Interviewer: The target is a pyridoxamine 5'-phosphate oxidase family protein from Burkholderiaceae, or possibly one domain of it: MPILTAEMLDIIQRTILSFVATINKDGSPNLSPKASLIAHNDALFFADIASPQTIKNILRNPEISINVVDVFSRRGYRFNGRATVLPVGDVDRDFVAEWVWRTNGRDYPVDHVVRIDVREALPLLSPAYRFGAGVSEKGLRETYMAKYGVEKQNQSALE

The starting design is a 65-residue minibinder: SKFEELLKLVLRLIEEQSKALAEYMAKLTGSKDPKDRKFSIEFDEETWDAAEKVAKRMLKEGYFS

Predicted complex (target, then binder):
């Protein structure tokens, strides 16, 4: 049974922003946001362009935790697992790098590509979903967009 | 500008979500000392790049602040 479900793949694609946590030498966490998280062959990948502490940490201790969260609807996933910095010549490294260049341009730096073998995926849900009868994703989205002072122009309004 | 306001929002979200994940990681160690809950954020070119990409996509999708 695959660890990465269709719902997980959907939220990864929709949010684009992920939060990568690795372990510093002193045991404290180091956080690096990524805009390049993708799923492929039941594993996760990201490109490193300028996160040297993240790479140093992975090389010393491959334990990794990644949050992908739709902050407005207050739902997402935390992926825990082990990270591998892929060597030059790895086919998955080339696949991810090419995807990044196609998305961002050929001059975009890709220093490393990291594969995450996911050990577990944990849902991240607002407690409101649990005890609020009638609470919906749409309702929380509206509430939190208002809290952040954000609006969205309706693209499908048939004026 | 609408982009600048969205960028500010995204930077705020990065800080908030980084803290949340750092707190989760700190709980795994079992430490009760508040000083042991320190964490670092790579505030470098990677963070600015991620924030700009997200803000640009939000703008393209019709979001504004």
């Amino acid at each position: 049974m695959p660890i990465l479900t269709a719902e997980m793949l959907d939220i990864i694609q929709r949010t684009i922003l992920s939060f990568v946590a690795t372990i510093n030498k002193d045991g404290s966490p180091n956080l690096s946001p990524k805009a390049s998280l993708i799923a492929h062959n039941d594993a996760l990948f990201f490109a490193d362009i300028a996160s040297p502490q993240t790479i140093k940490n992975i090389l010393r201790n491959p334990e990794i935790s990644i949050n992908v969260v739709d902050v407005f609807s207050r739902r997402g996933y935390r992926f825990n697992g082990r990270a591998t910095v892929l060597p030059v010549g790895d086919v998955d490294r080339d696949f991810v790098a090419e995807w990044v260049w196609r998305t961002n341009g050929r001059d975009y730096p890709v220093d490393h590509v990291v594969r995450i073998d996911v050990r577990e995926a944990l849902p991240l849900l607002s407690p409101a979903y649990r005890f609020g009868a009638g609470v919906s994703e749409k309702g929380l989205r509206e509430t939190y967009m208002a809290k952040y002072g954000v609006e969205k122009q309706n693209q499908s309004a048939l004026e | 500008s609408k982009f600048e306001e969205l960028l500010k929002l995204v930077l705020r979200l990065i800080e908030e979500q980084s803290k949340a994940l750092a707190e989760y990681m700190a709980k795994l160690t079992g430490s009760k000392d508040p000083k042991d809950r320190k964490f670092s954020i790579e505030f470098d070119e990677e963070t600015w790049d991620a924030a700009e990409k997200v803000a640009k996509r939000m703008l393209k999708e019709g979001y504004f602040s």

How does it sit?

Designer: The binder's first helix lies across target Phe19, Leu31 and Val71. A short strand pairs with the target backbone at Pro29 and Leu31, the second helix runs past target Pro33 and Lys34, and the tail follows target residues 149 to 153. All structures and outcomes here are computational predictions, not laboratory measurements.

Interviewer: Each variant changes the binder and is compared with the parent, the best design so far. What happens with Y24R and E46Y?

Designer: Predicted binding is about the same, so the parent stays. Binder Arg24 loses the tyrosine's hydrogen bond to target Asn80 and sits near the like-charged Arg78. Binder Tyr46 gives up a salt bridge to target Lys34 but rests against Ile49, Tyr108 and Pro109, which may compensate.

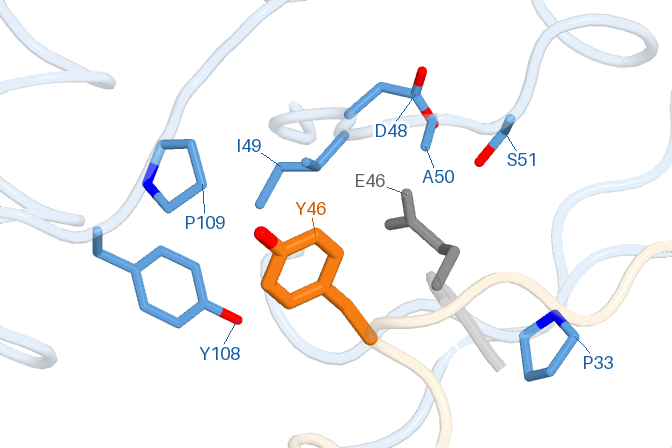
E46Y near target Ile49, Tyr108 and Pro109, with the old side chain gray, the new one orange and target residues blue. In every panel, a dashed line is a polar contact in that particular model; the text goes by what most predictions agree on, which may be fewer bonds.

Interviewer: And L9M with E42L?

Designer: The predicted effect is negative. Binder Met9 meets the same target residues as leucine, Tyr148 and Val150. The likelier cost is on the binder's strand, where Glu42 hydrogen-bonds to target Asn30, Gln53 and Thr54. A leucine side chain cannot make those bonds.

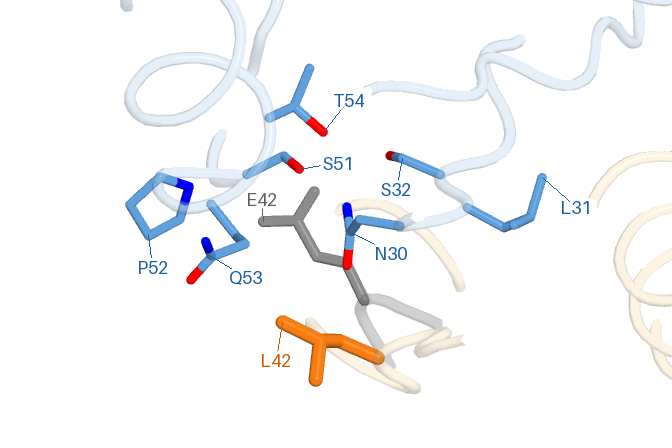
E42L beside target Asn30, Gln53 and Thr54.

Interviewer: What about L13F and L28R?

Designer: Predicted binding is stronger, and this becomes the parent. Binder Leu13 touches target Val71 and Tyr148, whereas the larger phenylalanine spreads over Leu17, Phe19, Val69, Val71 and Arg74, a mostly hydrophobic patch. Binder Leu28 has no lasting contact, but arginine reaches target Asn80 with a hydrogen bond and Glu120 with a salt bridge. Either change could contribute.

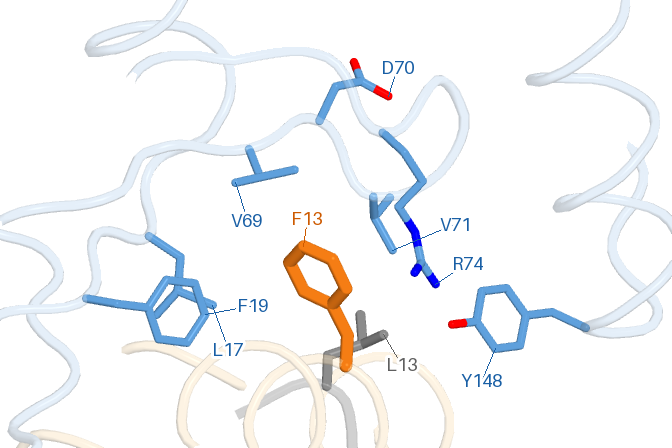
L13F among target Leu17, Phe19, Val69, Val71 and Arg74.

Interviewer: How do S31R and S40T fare?

Designer: The predicted effect is neutral, and neither is kept. Binder Arg31 adds a hydrogen bond to the backbone of target Asp26, to no evident benefit. Binder Thr40 retains serine's hydroxyl and its bonds to target Asn24 and Asn30.

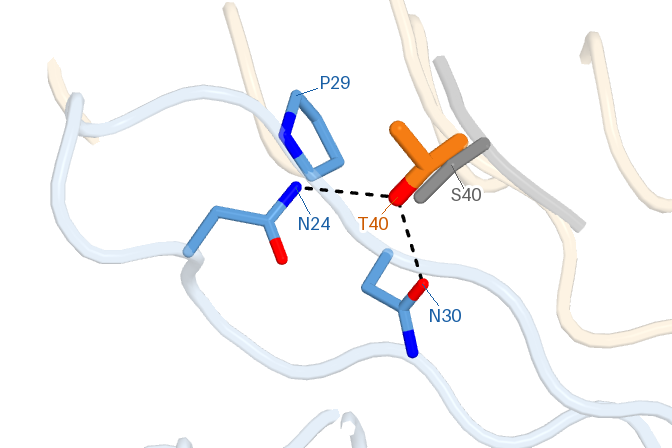
S40T with target Asn24, Pro29 and Asn30.

Interviewer: Suppose the changes are R28H, E42N, D44E and Y63F.

Designer: Together they make predicted binding weaker. Binder His28 loses arginine's contacts, and Phe63 lacks the hydroxyl that bonds to target Arg141. Binder Asn42 keeps only its backbone pairing, although Glu44 takes over the bonds to target Asn30, Gln53 and Thr54. The loss can't be assigned to one change.

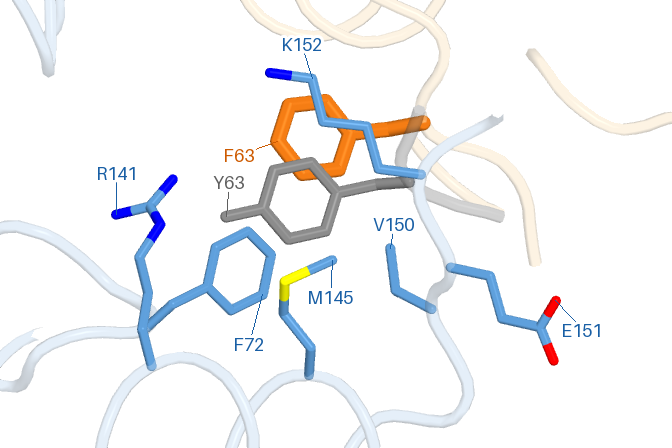
Y63F near target Phe72, Arg141, Met145 and Val150.

Interviewer: What do F13L and S18A do?

Designer: Their predicted effect is negative. Binder Ala18 still touches target Leu31, but Leu13 withdraws from target Phe19 and its neighbors, and binder Glu16 loses a salt bridge to target Arg74. That suggests the ring at 13 matters, though it isn't changed alone.

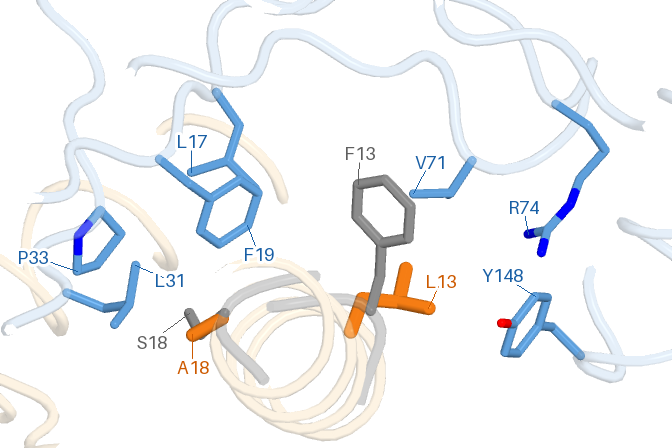
F13L and S18A with target Phe19, Leu31, Val71 and Tyr148.

Interviewer: And R28E with I41F?

Designer: Predicted binding comes out weaker. Binder Glu28 reverses the charge and loses the links to target Asn80 and Glu120; an acid is a poor partner for another acid. Binder Phe41 keeps isoleucine's contact with target Leu31 but not with Pro33.

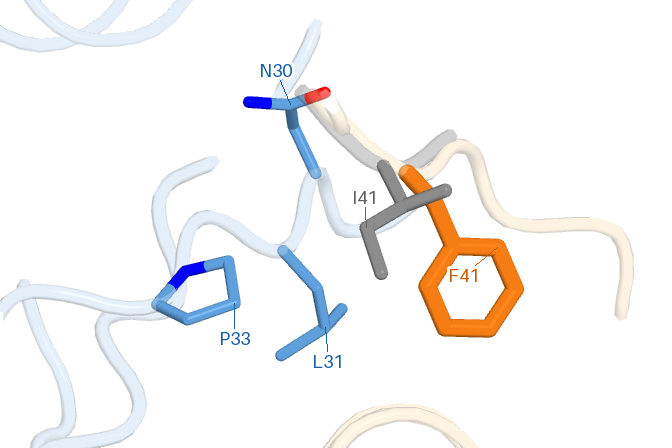
I41F beside target Asn30, Leu31 and Pro33.

Interviewer: Where do A50M and Y63H lead?

Designer: To weaker predicted binding. Binder Met50 extends alanine's contact with target Ala35 to Leu17, Pro33 and Lys34. Binder His63, however, loses tyrosine's seat among target Phe72, Met145, Val150 and Lys152, along with the Arg141 bond. A smaller, more polar ring probably suits that largely greasy site less well.

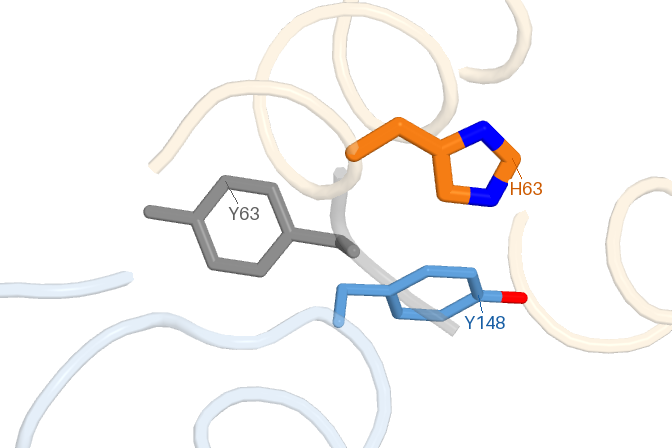
Y63H near target Tyr148, with the old binder laid onto the new pose.

Interviewer: What about E16D and Y24R?

Designer: Predicted binding is essentially unchanged, so the parent stands. The shorter binder Asp16 loses glutamate's bonds to target Arg74 and Tyr148, while Arg24 again drops the Asn80 bond and faces target Arg78. The contacts don't explain why this is tolerated.

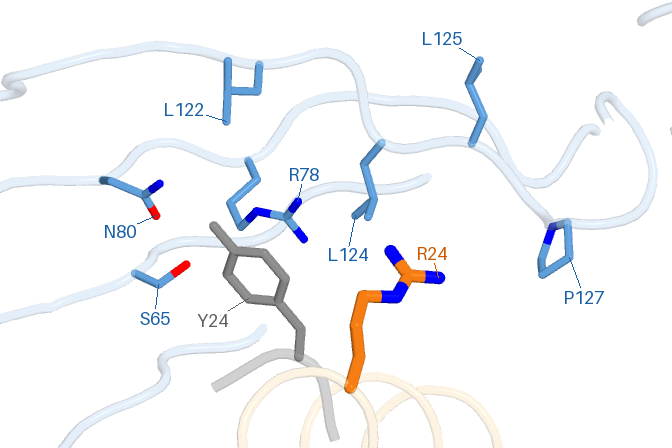
Y24R near target Arg78, Asn80 and Leu125.

Interviewer: Take R12V, M25G, T47L and Y63R.

Designer: The predicted effect is strongly negative, and the binder can't be placed reliably. In the parent, binder Arg12 meets target Tyr148, Met25 covers Ala21 and Pro29, Thr47 touches Pro33, and Tyr63 bonds to Arg141. Glycine may loosen the helix and Arg63 may repel target Arg141, but without a dependable structure these are guesses.

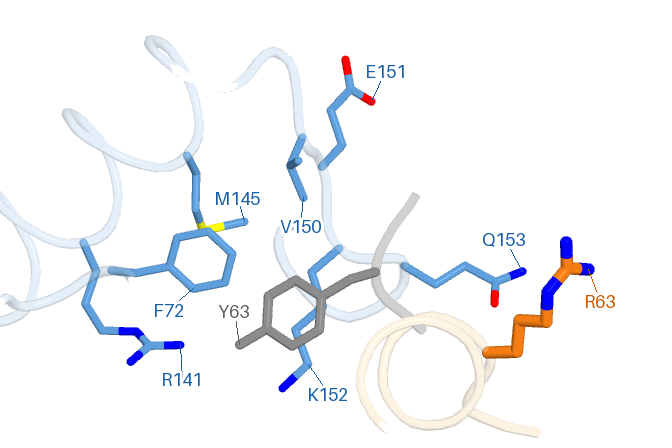
Y63R near target Phe72, Arg141 and Met145, with the variant laid onto the parent's pose.

Interviewer: How about S40T with A50G?

Designer: The predicted effect is positive, and both carry forward. Binder Thr40 bonds as serine does. Gly50 only grazes the target, and nearby binder Glu46 gains a bond to the backbone of target Ala35. Since S40T brings no gain alongside S31R, I suspect that removing the methyl at 50 lets the second helix settle differently.

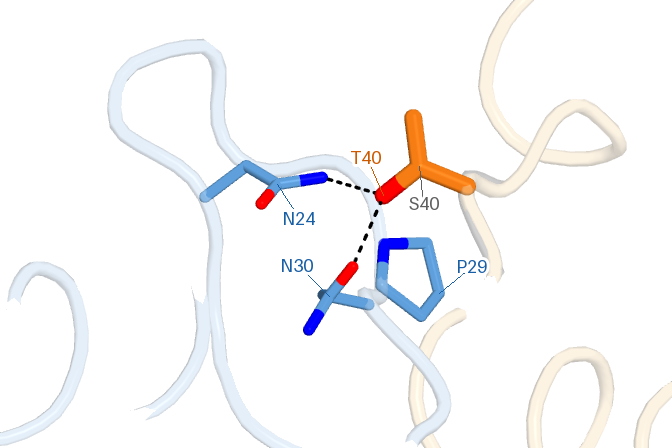
S40T beside target Asn24, Pro29 and Asn30.

Interviewer: What follows from L9N, A22V, D44E and T47A?

Designer: Weaker predicted binding, even though binder Glu44 gains a salt bridge to target Lys34. Polar Asn9 loses leucine's hydrophobic contact with target Val150, and Ala47 loses threonine's bond to the backbone of target Pro33. Binder Val22 keeps alanine's partners. Either loss might outweigh the gain.

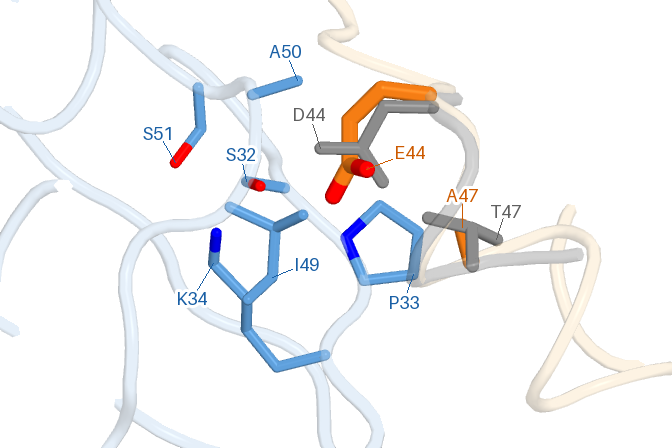
D44E and T47A near target Pro33, Lys34 and Ala50.

Interviewer: And L9V, T29Q, I41F and E45Q?

Designer: Predicted binding is stronger, giving a new parent. Binder Val9 still meets target Tyr148 and Val150, Gln29 still meets Ile23, and Phe41 this time keeps both Leu31 and Pro33. Binder Gln45 sheds a charge and just brushes target Tyr108. Elsewhere, binder Arg37 gains a bond to the backbone of target Asp26. These small shifts don't reveal which change helps.

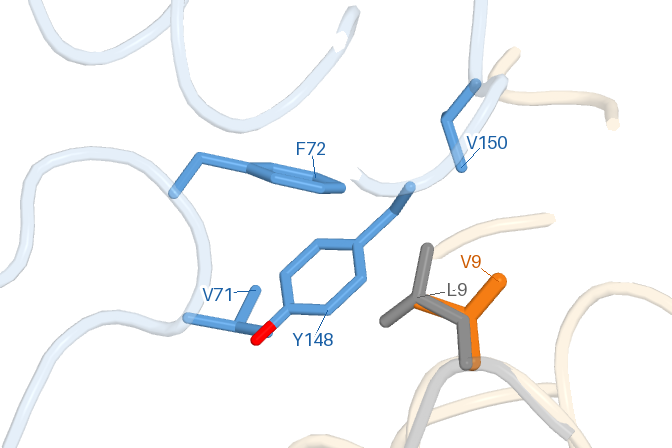
L9V with target Val71, Phe72, Tyr148 and Val150.

Interviewer: What happens with V10F and G50I?

Designer: Predicted binding is much weaker. Binder Phe10 reaches target Val71, where valine only skims Leu17. Binder Ile50 presses against target Lys34 and Ala35, while binder Asp44 loses its bond to the backbone of target Ala50 and Glu46 loses packing against Lys34. Added bulk at either position may disturb the fit.

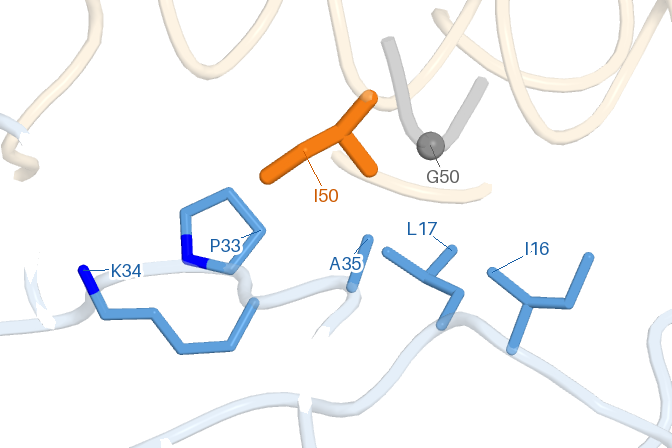
G50I near target Pro33, Lys34 and Ala35.

Interviewer: Consider Y24S, F41M, E46K and Y63F.

Designer: That combination has a negative predicted effect. Binder Lys46 bonds to target Asn104 but forfeits glutamate's salt bridge to Lys34, and Phe63 again loses the Arg141 bond. Binder Ser24 trades target Asn80 for a bond to Arg78, while Met41 keeps the same partners. The lost bonds at 46 and 63 are plausible causes.

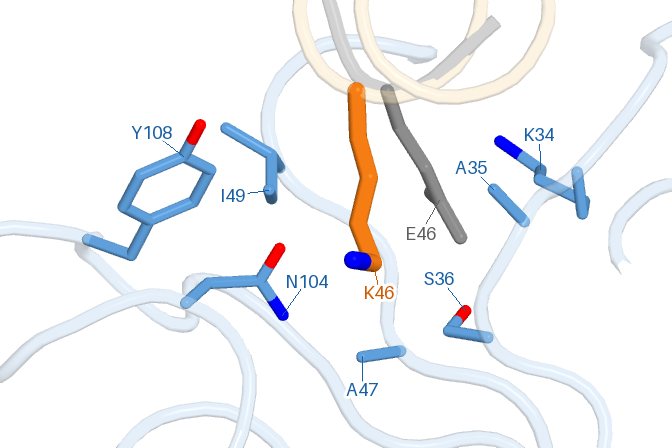
E46K among target Lys34, Ser36, Ile49 and Asn104.

Interviewer: What about L21W, T47Q, F64K and S65W?

Designer: Here the predicted effect is large and negative. Binder Trp21 loses leucine's contact with target Phe19, and binder Ser18 and Ala22 lose Leu31, as though the big ring props up the helix. In the binder's tail, Lys64 loses phenylalanine's packing along target Glu151 to Gln153, and Trp65 loses serine's bond to Gly149. Binder Gln47 adds bonds to target Ser32 and Ser51, evidently not enough.

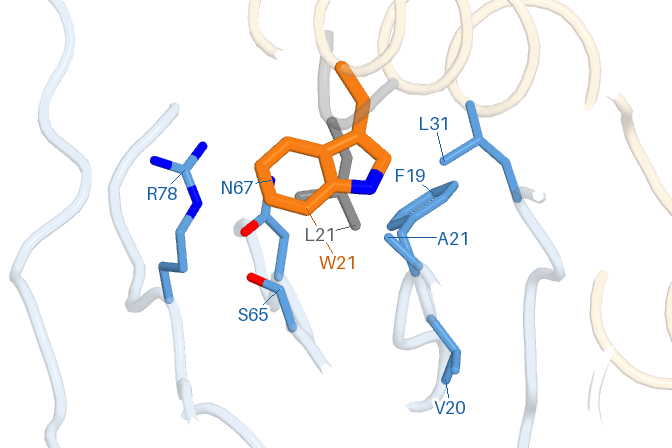
L21W among target Phe19, Ala21, Leu31 and Arg78.

Interviewer: How do F13Y, A22F, E46Q and F64L compare?

Designer: Predicted binding is weaker than the parent's. Binder Tyr13 bonds to the backbone of target Val69 but loses contact with Arg74, and bulky Phe22 loses Leu31. Neutral Gln46 keeps hydrogen bonds but cannot form a salt bridge with target Lys34, and Leu64 covers less of the target than phenylalanine. The cost may be shared.

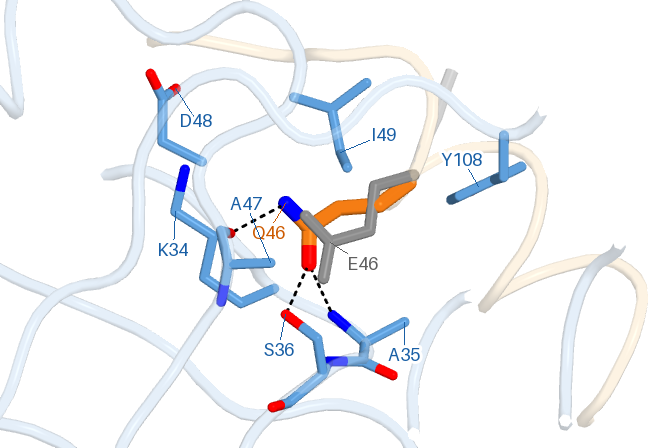
E46Q near target Lys34, Ala35, Ser36 and Ile49.

Interviewer: And R28W with F39K?

Designer: The predicted effect is negative. In this parent, binder Arg28 forms a salt bridge with target Glu63 and hydrogen bonds with Ser65 and Asn80; tryptophan makes none of them. Binder Lys39 also loses phenylalanine's hydrophobic contact with target Leu31, so both changes could hurt.

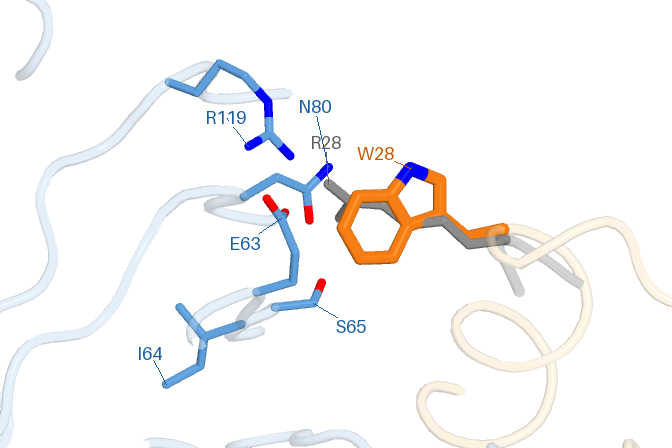
R28W near target Glu63, Ser65 and Asn80.

Interviewer: What about L21V and R28F?

Designer: They make predicted binding weaker. The shorter binder Val21 keeps target Leu31 and Asn67 but no longer reaches Phe19, Ala21 or Ser65. Binder Phe28 finds no stable partner, probably because a nonpolar ring offers little to that polar patch.

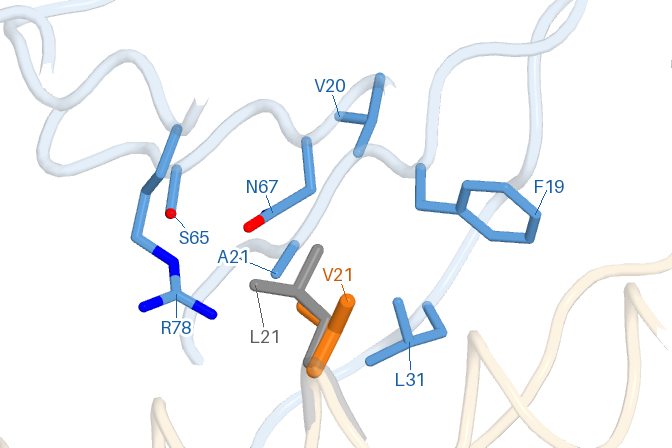
L21V with target Phe19, Ala21, Leu31 and Asn67.

Interviewer: Which design is best overall?

Designer: The one carrying L9V, L13F, L28R, T29Q, S40T, I41F, E45Q and A50G. Its predicted binding is much stronger than the starting design's, and its interface is modelled with confidence.

Its sequence is: SKFEELLKVVLRFIEEQSKALAEYMAKRQGSKDPKDRKFTFEFDQETWDGAEKVAKRMLKEGYFS

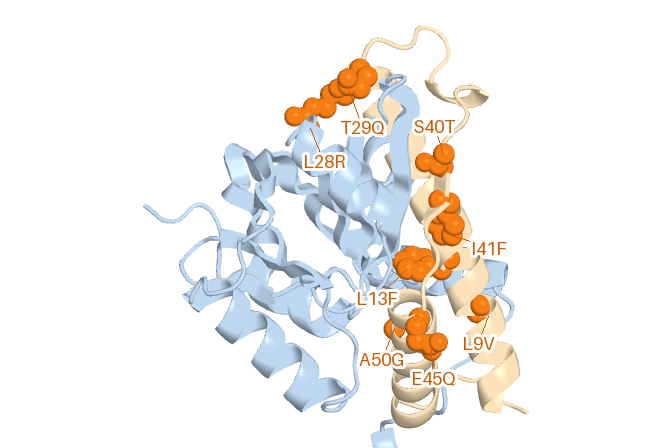
The final complex, with the target pale blue, the binder pale orange and side chains that differ from the start as orange spheres.

Interviewer: So what does this target want from a binder?

Designer: The changes come in groups, so preferences at single positions are inferences. On the binder's first helix, the predictions favor phenylalanine at 13 and leucine at 21 over the surface around target Phe19, and a hydrophobic residue at 9 against Tyr148 and Val150. At 28 they favor arginine, long and positive enough to engage target Asn80 and a nearby glutamate.

Along the binder's strand, they favor keeping the backbone pairing, with Phe39 against target Leu31, a hydroxyl at 40, and Glu42 bonding to target Asn30 and Thr54. The second helix does best with glycine at 50. Binder Glu46 suits target Lys34, though a variant with tyrosine there holds level. In the tail, the predictions favor Tyr63, whose ring and hydroxyl both find partners, and Phe64 beside it.

They disfavor variants that replace binder Arg28 or Tyr63, resize Leu21, remove the acid at 42, or add bulk at 22 or 50. The binder's bonds at 16 and 24 appear more dispensable, and extra contacts alone don't guarantee stronger predicted binding.